# Side-chain substitutions in a nanobody against a TusA-related sulfurtransferase

The target is a TusA-related sulfurtransferase from *Clostridium gasigenes*.

Target sequence: MILIDGRGLSCPQPVVLTKKGLVEDKKGIDILVDCNTAKQNIIRYCEGVGYKVTIESKDEDILLKIRK

Starting nanobody, numbered sequentially: QVQLVESGGGLVQAGGSLRLSCAASGLALSDKITGWFRQAPGKEREFVAAIFRVGFTSYADSVKGRFTISRDNSKNTQYLQMNSLKPEDTAVYYCAAVDGLIFRSDDSNAYWGQGTQVTVSS

All structures and effects on binding are computed predictions, presumably reasonable estimates but not measurements.

## 1. Phe103Leu

Phe103, in the binder's CDR3 loop, rests against target Leu3 and shares a backbone hydrogen bond with it. What does a smaller, aliphatic side chain do?

Result: Predicted binding is improved, and this candidate becomes the current lead. Leucine keeps both interactions, while binder Ile33 gains contact with target Leu3 and Ile4, and binder Phe52 with target Asp30. Less bulk may let these neighbours settle closer.

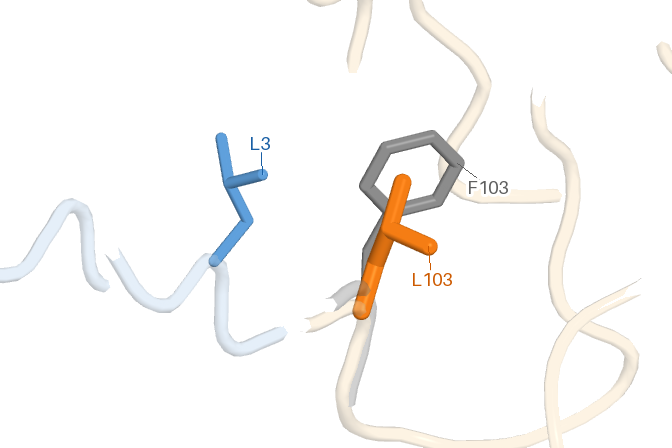
Phe103Leu beside target Leu3, with the old side chain gray, the new one orange and the target blue. Here and below, any dashes link polar atoms that lie close in one sampled model; the discussion ignores those that don't recur across predictions.

## 2. Arg104Lys

Arg104 in CDR3 touches target Ile2 and forms a salt bridge with target Glu24. Does it matter which residue supplies the charge?

Result: Predicted binding is essentially unchanged, so arginine stays. Lysine makes the same contacts, suggesting that either positive side chain serves.

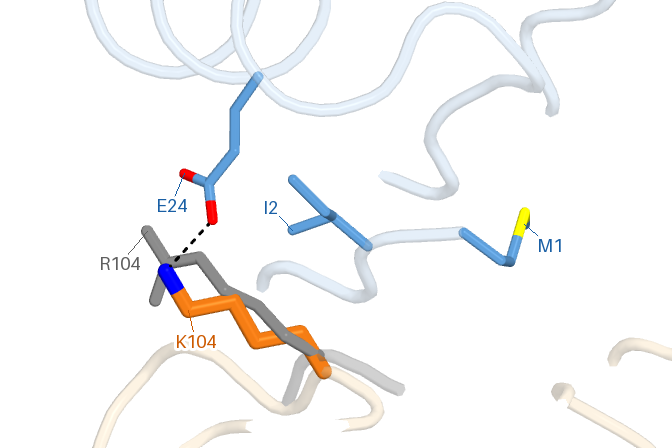
Arg104Lys with target Met1, Ile2 and Glu24.

## 3. Leu103Tyr

Binder Leu103 meets target Leu3 through both backbone and side chain. How does tyrosine compare?

Result: The substitution is expected to reduce affinity and is dropped. The Leu3 contacts persist, but binder Phe52, Ser58 and Arg104 lose contact with target Asp30, Arg67 and Ile2, respectively. The ring may nudge the surfaces apart.

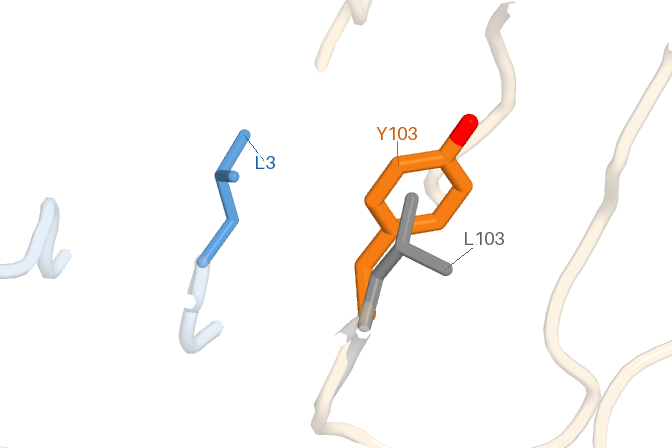
Leu103Tyr next to target Leu3.

## 4. Ala50Leu + Val54Glu

In CDR2, Ala50 touches target Leu3, and Val54 has a backbone hydrogen bond to target Lys58. What follows from adding bulk and a negative charge?

Result: Predicted binding is greatly reduced, and neither substitution is kept. Leu50 still touches Leu3, and Glu54 forms a salt bridge with target Arg7, but binder Ile33 parts from target Leu3, Ile4 and Asp5. Crowding near Leu3 is plausible, though either change could be responsible.

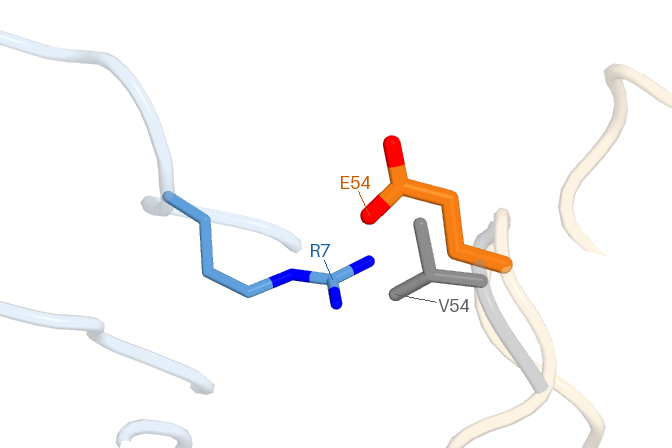
Val54Glu near target Arg7, with the old binder overlaid on the new pose.

## 5. Leu103Trp

The current lead still has Leu103 against target Leu3. What happens with tryptophan, the largest side chain?

Result: It is predicted to weaken binding sharply, so leucine stays. Trp103 retains the Leu3 contacts, but binder Ile33 loses target Ile4 and binder Ser58 loses target Arg67. With phenylalanine and tyrosine also trailing leucine, space here seems limited.

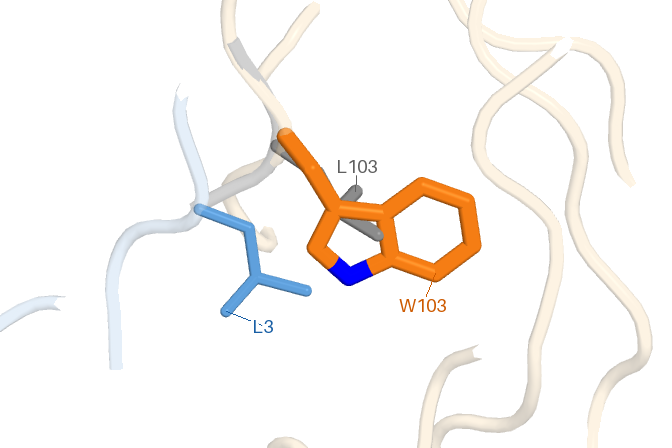
Leu103Trp alongside target Leu3.

## 6. Ile102Leu

Ile102 in CDR3 lies against target Ile4. What is the effect of moving its branch point?

Result: Predicted binding is reduced, and isoleucine is retained. Leu102 touches target Ile2 as well as Ile4, but the salt bridge between binder Arg53 and target Asp5 disappears, which may outweigh the added packing.

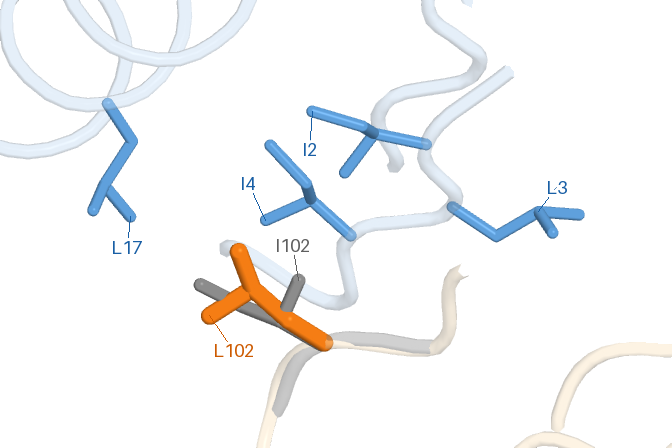
Ile102Leu among target Ile2, Leu3, Ile4 and Leu17.

## 7. Arg53Trp

Arg53 in CDR2 pairs with target Asp5 but sits near the like charge of target Arg7. How does a neutral aromatic residue fare?

Result: A large drop in affinity is expected, so the current lead stands. Trp53 leans on Arg7 and gives up the salt bridge. Attraction to Asp5 probably matters more than repulsion from Arg7.

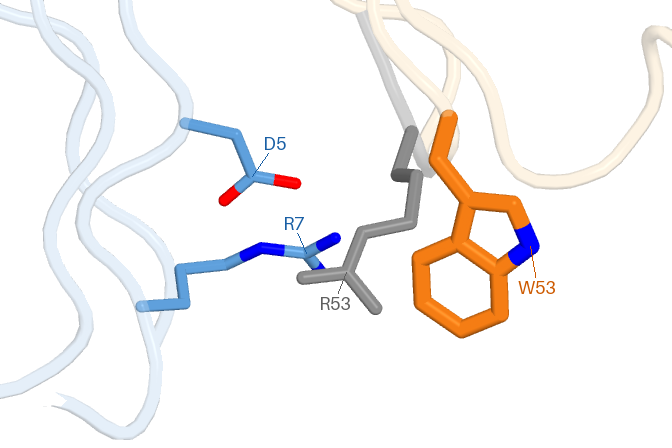
Arg53Trp with target Asp5 and Arg7.

## 8. Phe56Met

Phe56 in CDR2 covers target Leu32, Glu56, Ser57, Lys58, Asp61 and Leu63. What if a flexible chain replaces the ring?

Result: Predicted binding stays about level, and phenylalanine remains. Methionine loses Leu32 and Asp61 but reaches the rest, apparently providing enough hydrophobic cover.

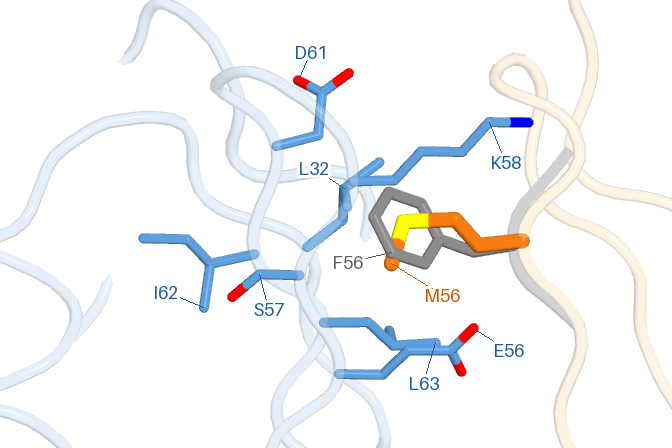
Phe56Met facing target Leu32, Glu56 to Lys58, and Asp61 to Leu63.

## 9. Arg53Tyr

Binder Arg53 forms its salt bridge with target Asp5, close to target Arg7. What does a ring bearing a hydroxyl do here?

Result: Tyrosine is predicted to weaken binding and is set aside. It contacts Arg7, and binder Phe52 gains target Ile4. As with tryptophan, the missing charge pair is the likely cost.

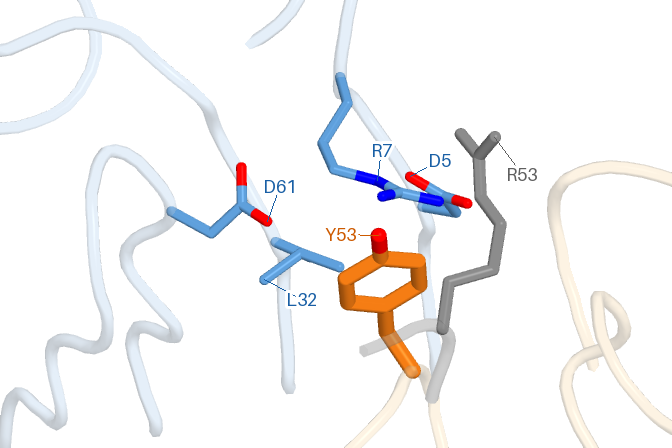
Arg53Tyr amid target Asp5, Arg7, Leu32 and Asp61.

## 10. Ser58Arg

Ser58 in CDR2 hydrogen-bonds to target Asp30 and Arg67. How does a long, positive side chain behave there?

Result: Predicted binding falls steeply, so serine stays. Arg58 forms a salt bridge with Asp30 but approaches the positive Arg67. Binder Ile33 loses target Leu3 and Ile4, and binder Phe52 loses Asp30. Both repulsion and bulk may contribute.

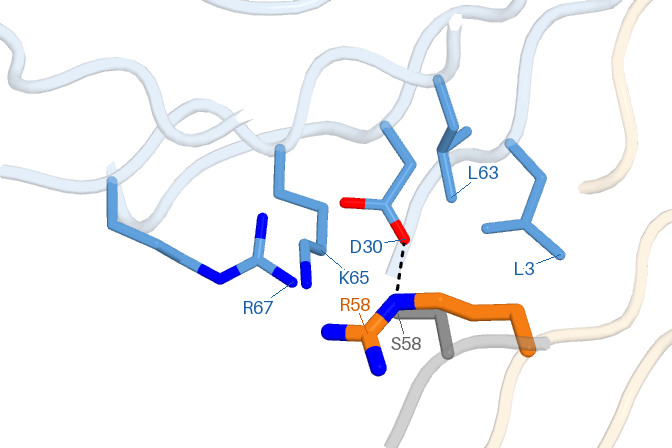
Ser58Arg with target Leu3, Asp30, Leu63, Lys65 and Arg67.

## 11. Phe52Tyr + Arg104Lys

Phe52 in CDR2 contacts target Leu3, Asp30, Leu32 and Leu63, while binder Arg104 meets target Ile2 and Glu24. What do two conservative substitutions do together?

Result: The pair is expected to reduce affinity and is not adopted. Tyr52 loses Asp30, Lys104 keeps arginine's contacts, and binder Leu101 gains packing against target Asp5. Since Arg104Lys alone is about neutral, suspicion falls on the new hydroxyl near the target's leucines.

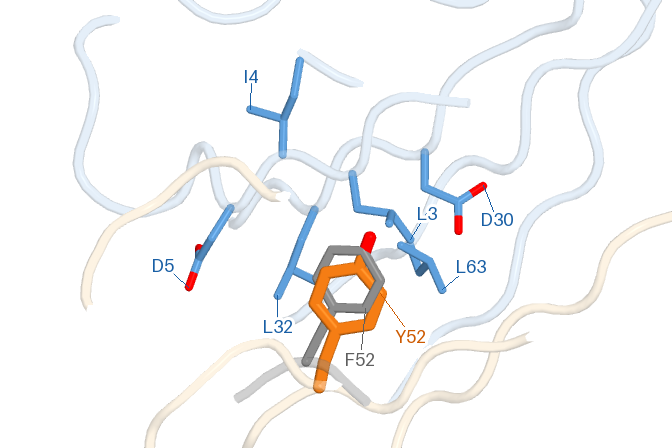
Phe52Tyr near target Leu3 to Asp5, Asp30, Leu32 and Leu63.

## 12. Ser105Val

Ser105 in CDR3 only grazes target Met1. Does a hydrophobic residue make a difference?

Result: Predicted binding is effectively unchanged, and serine is kept. Valine also just brushes Met1, so it probably buries little surface.

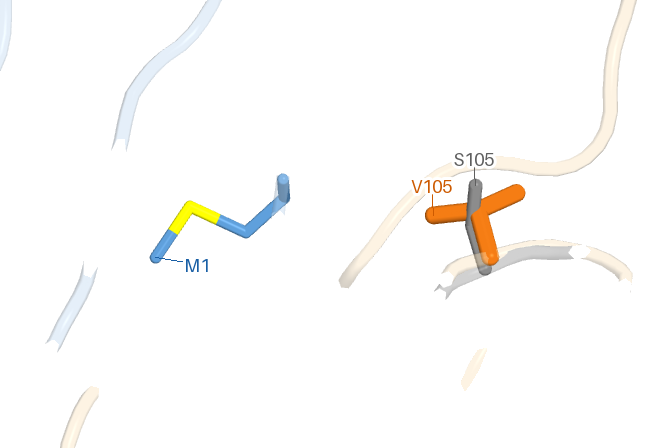
Ser105Val beside target Met1.

## 13. Val54Ser

Binder Val54 has a backbone hydrogen bond to target Lys58. What comes of a small, polar replacement?

Result: Serine is predicted to strengthen binding and joins the current lead. It touches target Arg7 and hydrogen-bonds to target Asp61, so a hydroxyl likely suits these charged surroundings. Binder Phe52 trades target Asp30 for Ile4 and Asp5, binder Tyr59 gains a backbone hydrogen bond to target Lys65, and binder Ile33 loses target Leu3 and Ile4.

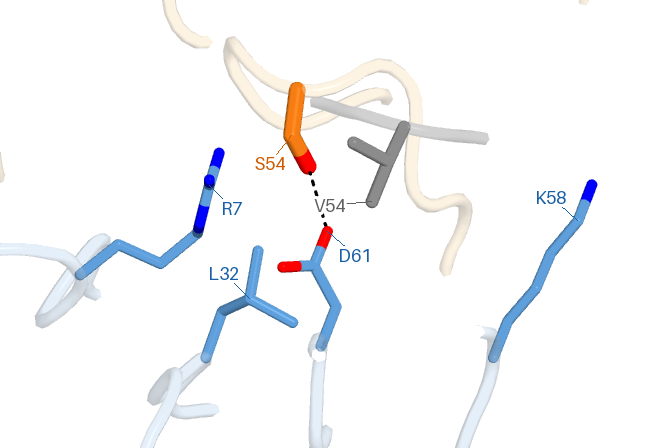
Val54Ser among target Arg7, Leu32, Lys58 and Asp61.

## 14. Ile33Asn + Ser105Val

Ile33 in CDR1 now touches only target Asp5, and binder Ser105 shares a backbone hydrogen bond with target Met1. What if the first turns polar and the second hydrophobic?

Result: Predicted binding is much the same, and neither substitution carries forward. Asn33 adds a hydrogen bond to Asp5, while Val105 loses the bond to Met1. Binder Glu44 and Tyr59 also lose their links to target Lys27 and Lys65. Gains and losses may cancel.

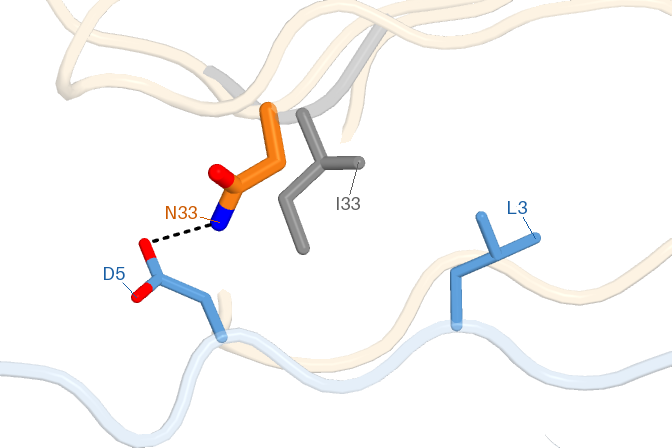
Ile33Asn with target Leu3 and Asp5.

## 15. Ile33Phe + Leu101Ile

Binder Ile33 rests on target Asp5, whose backbone pairs with that of Leu101 in CDR3. How do an added ring and a shifted branch affect this patch?

Result: Together they are expected to enhance affinity, and both enter the current lead. Phe33 spans target Leu3, Ile4 and Asp5. Ile101 keeps the backbone bond and adds packing against Asp5, to which binder Arg53 gains a backbone hydrogen bond. Fuller coverage of this strand may outweigh a few contacts lost elsewhere, though neither substitution can be credited alone.

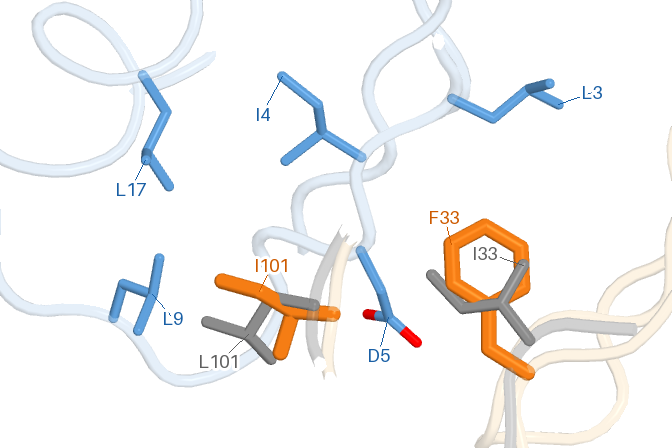
Ile33Phe + Leu101Ile with target Leu3 to Asp5, Leu9 and Leu17.

## 16. Phe33Tyr + Leu103Ile

Binder Phe33 lies across target Leu3 to Asp5, and binder Leu103 pairs with the Leu3 backbone. What happens with an extra hydroxyl and a branch nearer the backbone?

Result: Predicted binding is severely reduced, and the current lead is retained. The complex cannot be modelled reliably, so contacts cannot explain the drop or assign it to either substitution.

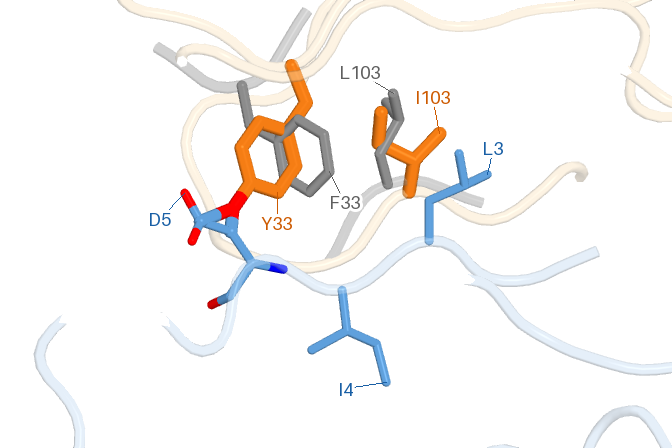
Phe33Tyr + Leu103Ile with target Leu3, Ile4 and Asp5.

## What the predictions favor

The best design is candidate 15, carrying Ile33Phe + Val54Ser + Leu101Ile + Phe103Leu. Its predicted binding is greatly improved over the start, and its interface is modelled with confidence.

Final sequence: QVQLVESGGGLVQAGGSLRLSCAASGLALSDKFTGWFRQAPGKEREFVAAIFRSGFTSYADSVKGRFTISRDNSKNTQYLQMNSLKPEDTAVYYCAAVDGIILRSDDSNAYWGQGTQVTVSS

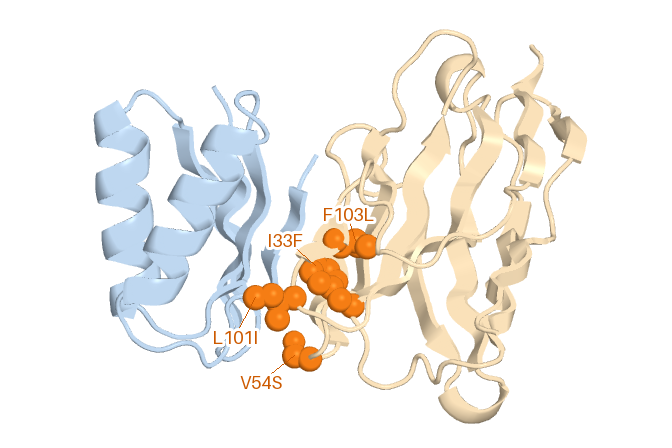
The final complex, with the target pale blue, the binder pale orange and the substituted side chains as orange spheres.

The predictions favor a binder that follows the target's N-terminal strand. Binder Ile101, Leu103 and Ser105 make backbone hydrogen bonds with target Asp5, Leu3 and Met1, while binder Phe33, Phe47 and Phe52 gather around Leu3. Binder Phe52 and Phe56 cover target Leu32 and Leu63, although methionine does about as well at 56.

Around this core, the preferred binder residues are arginine at 53 for target Asp5, arginine or lysine at 104 for target Glu24, and small, polar serines at 54 and 58. Framework Asp61 and Lys64 add salt bridges to target Lys65 and Glu56.

The predictions disfavor aromatic rings at binder positions 53 and 103, arginine at 58, leucine at 102 and probably tyrosine at 52. Ala50Leu + Val54Glu and Phe33Tyr + Leu103Ile are strongly disfavored as pairs, with their individual effects unresolved.